The binder covered a largely hydrophobic stretch of β-strands on its target, a CFA20 domain-containing protein. One long binder strand paired with target strands on both sides, while two helices rested on the adjoining surface. All structures and binding effects described here were computed, not measured.

Target sequence: MFKNTFQSGFLSVLYSIGSKPLQIWDKKVRNGHIKRITDNDIQSLVLEICGTNVSTTYITCPADPQKTLGIKLPFLVMIIKNMKKYFSFEVQVLDDKNVRRRFRASNYQSTTRVKPFICTMPMRLDDGWNQIQFNLADFTRRAYGTNYIETLKIAVSNANH

Starting binder: MSRSSLLLLVLIFFFESRRDQRAFLRELDRRIRRAERRGESARPFRFLRRHIAKAIREMARRR

Predicted structure:
């Protein structure tokens, strides 16, 4: 999606205050909802992803599963708040060996596990709003000894997969 | 069955370009001023501006 565009400064892939925050995202809703609500702590529109432990509600981008993002920018910042139970965040990157590597962070993972195509790691959030920073170039180098090229896909979920 | 709930405000990728990073902060400042002129809450933009500025400073410390 962004491979052939000039990428400078920053690129927002999700902005809950905007008019169409899920424009580039696909939604999967099972026994839950995805909706924009007002968070009273910051008096802002935010996107709620709500589901159950037997069903998963999640969002993925690009919306077309046959496409990729092509984001060269290596620093990903998320501002998120976990209200209840479980969450999972996943990013798929391309490295300089032309291998697609998935990095999954969740609050239900107890240890970091590195496998050829997926690295899973624990991430706990403090109460309230959290700023989470991923240096994807650093993750790729540390986990696989390879260089980050670009981000291909992103997924956010409220349950264990 | 227990329910899970996650709130998302923003997901943003950054370059190392300080010029473009500063441009984003200026856009947030414009939105803050616009909200204040219209008698609307600027709190969501001030919150976002604070966190993005922190992220930019932290990226500048790393090589």
């Amino acid at each position: 999606m962004f491979k052939n565009t000039f990428q400078s400064g920053f690129l927002s892939v999700l902005y809950s205050i905007g008019s169409k925050p899920l424009q580039i995202w696909d939604k999967k809703v099972r026994n839950g909802h995805i909706k924009r609500i007002t968070d009273n702590d910051i008096q802002s529109l935010v996107l709620e992803i709500c589901g159950t432990n037997v069903s998963t509600t999640y969002i993925t981008c690009p919306a077309d599963p046959q496409k990729t993002l092509g984001i060269k920018l290596p620093f990903l910042v998320m501002i998120i708040k976990n209200m209840k139970k479980y969450f999972s965040f996943e990013v798929q990157v391309l490295d300089d060996k032309n291998v697609r590597r998935r990095f999954r962070a969740s609050n239900y993972q107890s240890t970091t596990r590195v496998k050829p195509f997926i690295c899973t790691m624990p991430m706990r959030l403090d109460d309230g709003w959290n700023q989470i920073q991923f240096n994807l170039a650093d993750f790729t180098r540390r986990a696989y000894g390879t260089n980050y090229i670009e981000t291909l896909k992103i997924a956010v979920s409220n349950a264990n997969h | 069955m227990s329910r899970s709930s996650l709130l998302l405000l923003v997901l943003i990728f950054f370059f190392e370009s300080r010029r473009d990073q500063r441009a984003f902060l200026r856009e947030l400042d414009r939105r803050i001023r616009r909200a204040e002129r219209r008698g609307e809450s600027a709190r969501p933009f001030r919150f976002l501006r604070r966190h993005i500025a922190k992220a930019i400073r932290e990226m500048a410390r790393r090589r």

Each round altered the parent, meaning the best design up to that point. Residues belong to the binder unless marked as the target's.

Round 1 made I12R, and with it in place the binder was predicted to underperform the parent. On the strand, arginine kept isoleucine's packing against target F10 and S12 and added a hydrogen bond to that serine. However, L9 lost a hydrogen bond to target S16 and H51 left target I79, which may have outweighed the gain. I12 stayed.

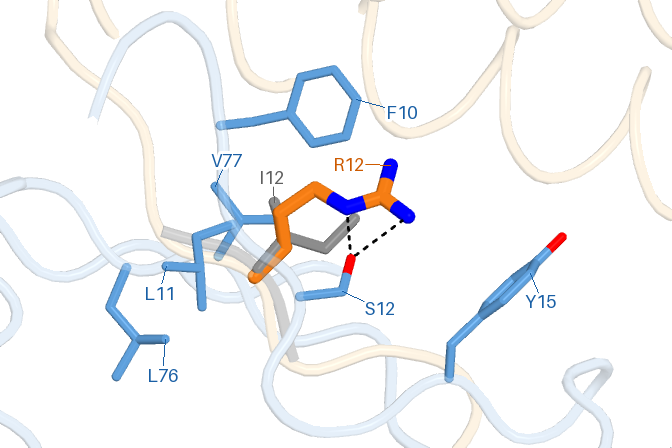
I12R near target F10, S12 and V77, with the old side chain gray, the new one orange and target residues blue. Throughout, dashed lines are the polar contacts of just the one model drawn; the text counts only contacts that most of the models share.

In round 2, the predicted affinity conferred by E58R exceeded the parent's. The glutamate, on the second helix, had packed against and hydrogen-bonded to target Q133, whereas arginine only grazed target Q131 and Q133. These contacts did not explain the gain, though new packing of L9 on target I42 and A23 on target F10 may have contributed. E58R was kept.

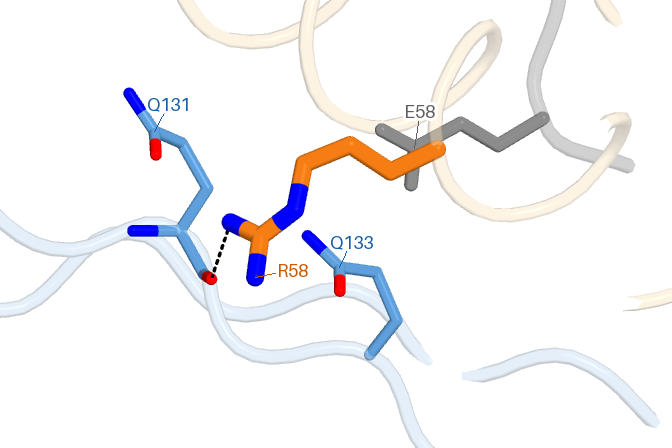
E58R beside target Q131 and Q133.

Round 3 paired F13M with F47Y, and the modeled complex suggested looser binding. F13 had reached from the strand into a hydrophobic pocket of target V13, I71, L73, L76, T151 and I154, and methionine missed the last of these. On the second helix, tyrosine retained the contacts with target I42 and W129. Poorer pocket filling or an ill-placed hydroxyl could have been responsible, and both substitutions were dropped.

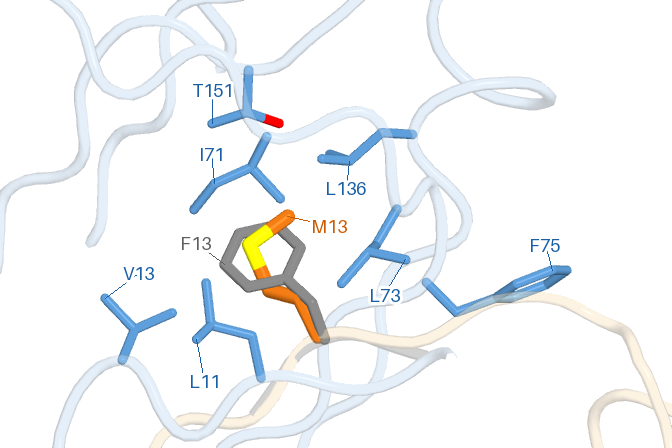
F13M among target V13, I71, L73 and T151.

Round 4 tested H51M, which gave essentially no change in predicted affinity. Methionine, on the second helix, gave up histidine's hydrogen bond to target Q131 but extended its packing from target I79 to target W129, N130 and Q131. The two effects plausibly canceled, and the parent stood.

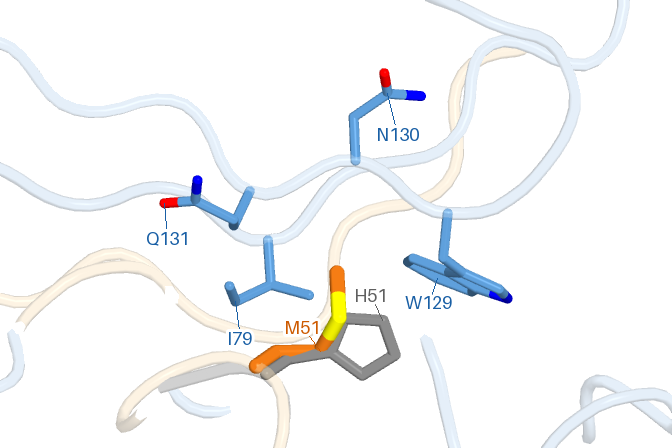
H51M with target I79, W129, N130 and Q131.

With F24Y in place in round 5, the binder was predicted to outbind the parent. Either ring on the first helix lay against target F10, and the hydroxyl found no target partner. The only new contact, between H51 and target W129, left the cause unclear. F24Y was carried forward.

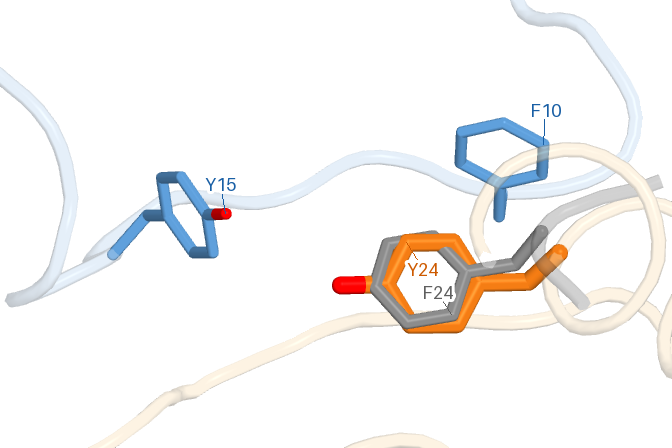
F24Y near target F10 and Y15.

In round 6, the computed affinity with M59F trailed the parent's by a wide margin. Near the end of the second helix, methionine had touched target F75, V77 and Q133, while phenylalanine reached only the first. A rigid ring probably followed this surface less well than a flexible chain. M59 stayed.

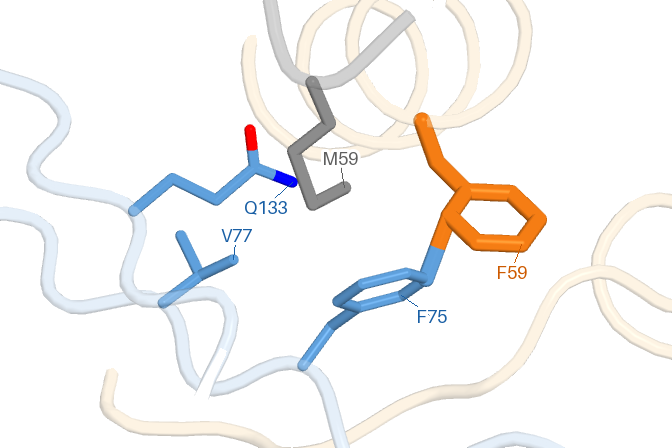
M59F with target F75, V77 and Q133.

Round 7 introduced L9P, and the model suggested much looser binding. Leucine had made backbone hydrogen bonds with target S16 and I79 and nestled among target I17, I42, I79 and W129. Proline lost those bonds and made only glancing contact. Lacking an amide hydrogen and suiting a β-strand poorly, it likely disrupted the pairing, and it was discarded.

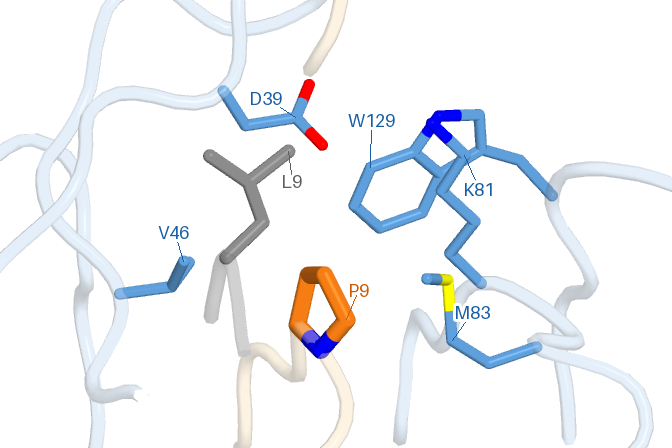
L9P near target V46, K81 and W129, with the old binder laid onto the new pose.

Round 8 tried S4R, for a predicted loss in affinity. In the N-terminal loop, arginine traded serine's hydrogen bond to the backbone of target Y86 for bonds to the backbone of target T52 and S55, and packed more widely. Neighboring S5 lost its backbone pairing with target K84, which, along with the cost of ordering a long side chain, may have tipped the balance. S4 stayed.

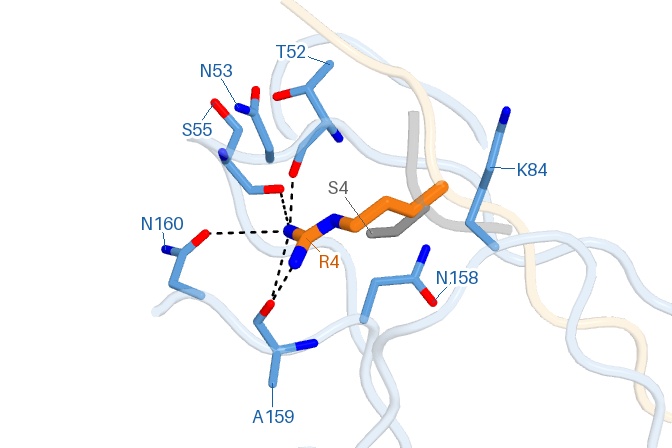
S4R near target T52, N53, S55 and N158.

With L11A and H51M together in round 9, the binder was expected to outbind the parent. L11 had paired with target V13 and L14 and packed against target L14, W25, M78 and F89. Alanine instead paired with and rested on target I79. M51 touched target I79 and Q131, without histidine's hydrogen bond.

The pose shifted as the strand slid by one residue: I12 took over the former site of L11, F13 that of I12, and F14 the pocket of F13. Because H51M alone had been neutral on an earlier parent, L11A plausibly prompted the slide, though it was never tested by itself. Both substitutions were kept.

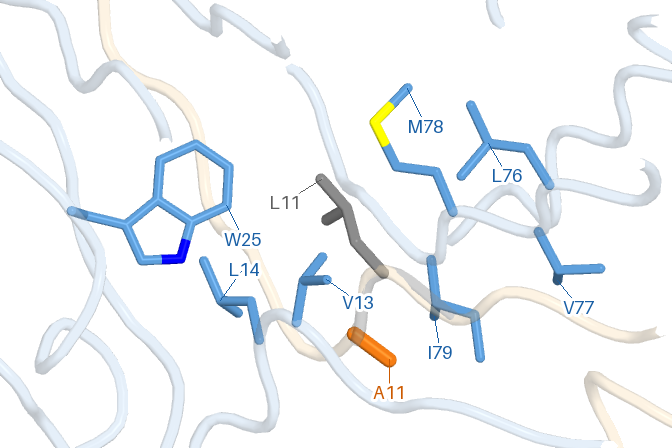
L11A with target V13, L14, W25, M78 and I79.

In round 10, the predicted affinity conferred by L6M and V10W fell far below the parent's. Both strand positions kept their backbone pairing, but M6 lost contact with target C50. Tryptophan added target Y15, I42 and S44 to valine's contacts, while L9, A11 and F13 each lost some packing. Its bulk may have displaced these neighbors, although the two substitutions were not separated. Neither was kept.

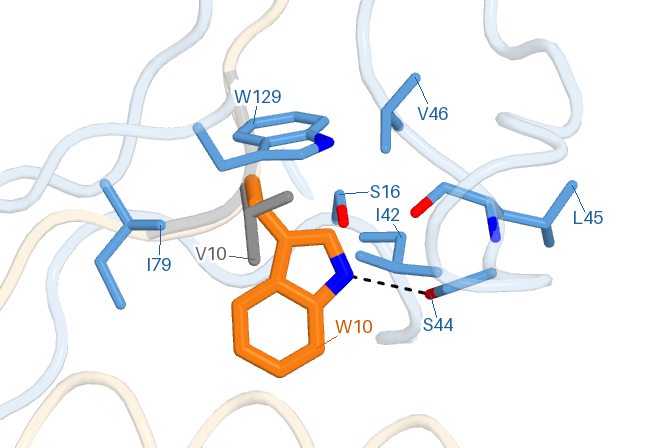
V10W among target I42, S44, V46, I79 and W129.

Round 11 made F47V, and the modeled complex pointed to much weaker binding. Phenylalanine had joined the second helix to target I42, I79 and W129, whereas valine touched only target I17. The pose moved, and L6 lost its backbone bonds to target M83 and K84. Valine was probably too short to span the patch, and F47 stayed.

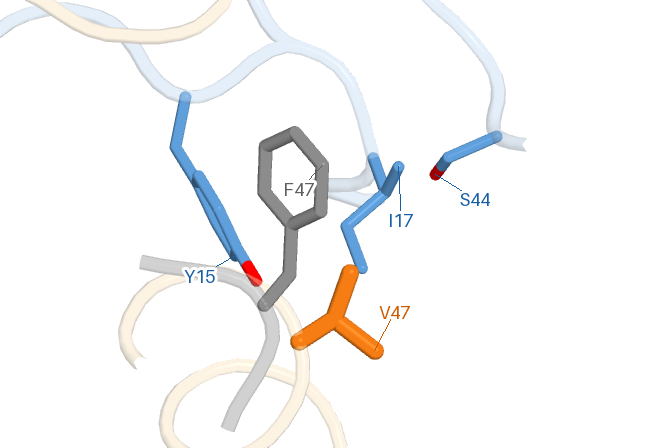
F47V near target Y15, I17 and S44, with the old binder overlaid on the new pose.

Round 12 tested F47D, for a large loss in computed affinity. Aspartate likewise reached only target I17, in a shifted pose lacking the same L6 bonds. Since a small nonpolar residue and a charged one both fared badly, the missing ring seemed a likelier cause than charge alone. The parent stood.

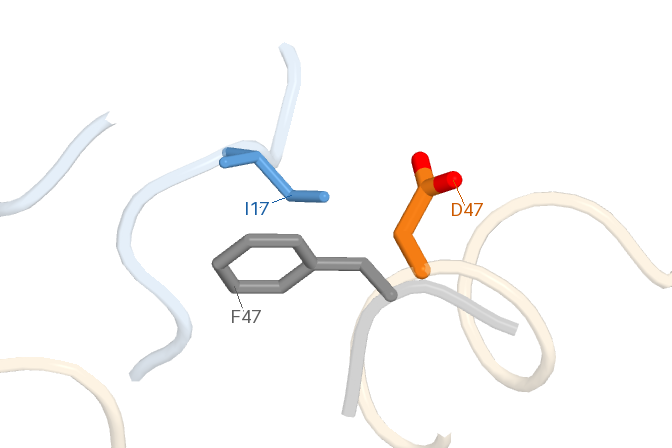
F47D beside target I17, with the old binder superimposed on the new pose.

With R43M in place in round 13, the binder was predicted to roughly match the parent. Both side chains, early in the second helix, leaned on target Q43, suggesting that the positive charge added little there. R43 was retained.

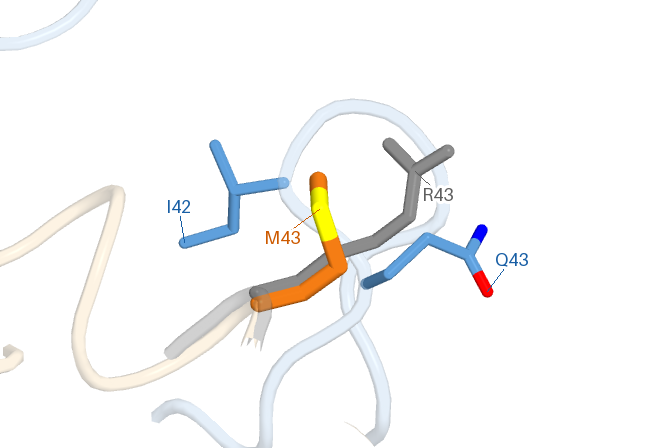
R43M with target I42 and Q43.

In round 14, the modeled affinity with L9V and R18Q about equaled the parent's. Valine preserved the strand's pairing with target L47 and its packing against target L14 and I80, but fell short of target I49 and V156. On the first helix, glutamine gave up arginine's contact with target F75 and its hydrogen bond to target Q133. The lost contacts seemed dispensable, at least in this combination, and the parent was unchanged.

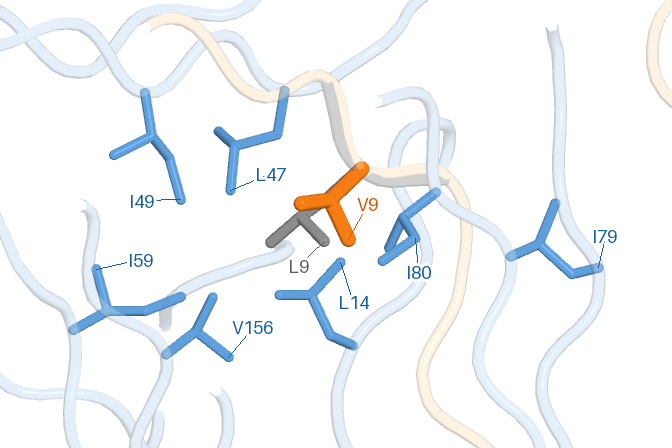
L9V among target L14, L47, I49, I80 and V156.

Round 15 combined I12W with K54Q, and the model indicated far looser binding. On the strand, isoleucine had fitted against target V13, L14, W25 and M78. Tryptophan stopped packing against target V13 and W25 and reached target L76, F89, I154 and V156, while L6 lost its backbone pairing. Q54 touched target Q131 as lysine had, so crowding by tryptophan was the likelier, though unproven, cause. Both were dropped.

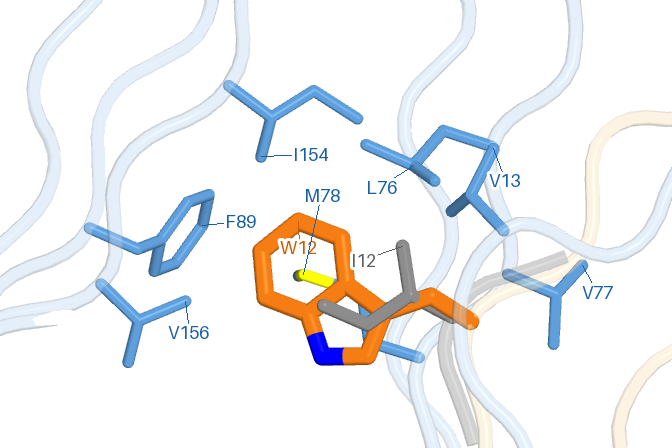
I12W among target L76, M78, F89, I154 and V156.

Round 16 tried F13L with P44R, for a predicted drop in affinity. On the strand, phenylalanine had contacted target F10, S12 and Y15, and leucine held only the serine. On the second helix, arginine kept proline's contact with target I17 but lost target S44. Lost aromatic packing was a reasonable explanation, but neither substitution was isolated, and neither was kept.

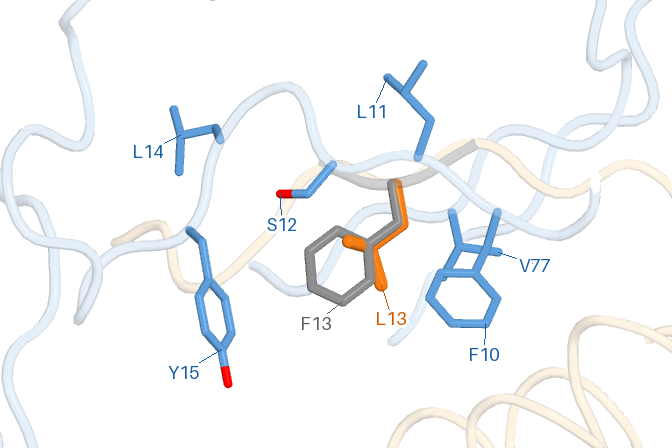
F13L near target F10, S12, Y15 and V77.

With E16I in place in round 17, the binder was predicted to fall far short of the parent. In the loop after the strand, isoleucine kept the backbone bond to target G9 and the contact with target L73, but no longer packed against the glycine. F13, K54 and A55 also lost contacts. These modest changes did not readily explain so large a loss. E16 stayed.

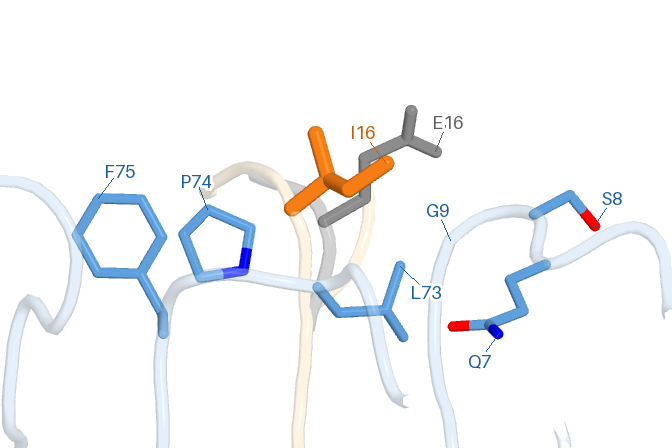
E16I near target G9, L73 and F75.

The best design came from round 9 and carried L11A, F24Y, H51M and E58R. It was predicted to bind far better than the starting binder, with a confidently modeled interface.

Final binder: MSRSSLLLLVAIFFFESRRDQRAYLRELDRRIRRAERRGESARPFRFLRRMIAKAIRRMARRR

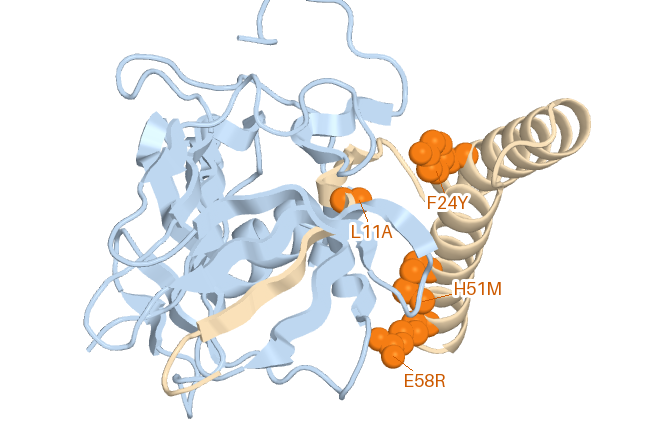
The whole final complex, with the target pale blue, the binder pale orange and side chains that differ from the start as orange spheres.

Overall, the predictions favored a hydrophobic strand with continuous backbone pairing from S5 to E16. In the final register, they favored compact side chains at V10 and A11 beside target I79, a medium aliphatic one at I12 against target W25 and M78, and aromatic rings at F13, by target F10 and Y15, and F14, in the pocket around target L76 and I154. Much of this evidence came from paired substitutions. On the helices, the preferences were tyrosine at 24, a large ring at 47 over target I42, I79 and W129, arginine over glutamate at 58, and flexible methionine at 59. Positions 43 and 51 tolerated methionine.

The predictions disfavored proline within the strand, variants with tryptophan at 10 or 12, small residues at 47, isoleucine at 16 and, in the earlier register, arginine at 4 or 12 and phenylalanine at 59. Extra side-chain contacts tended not to help when the strand lost backbone bonds in exchange.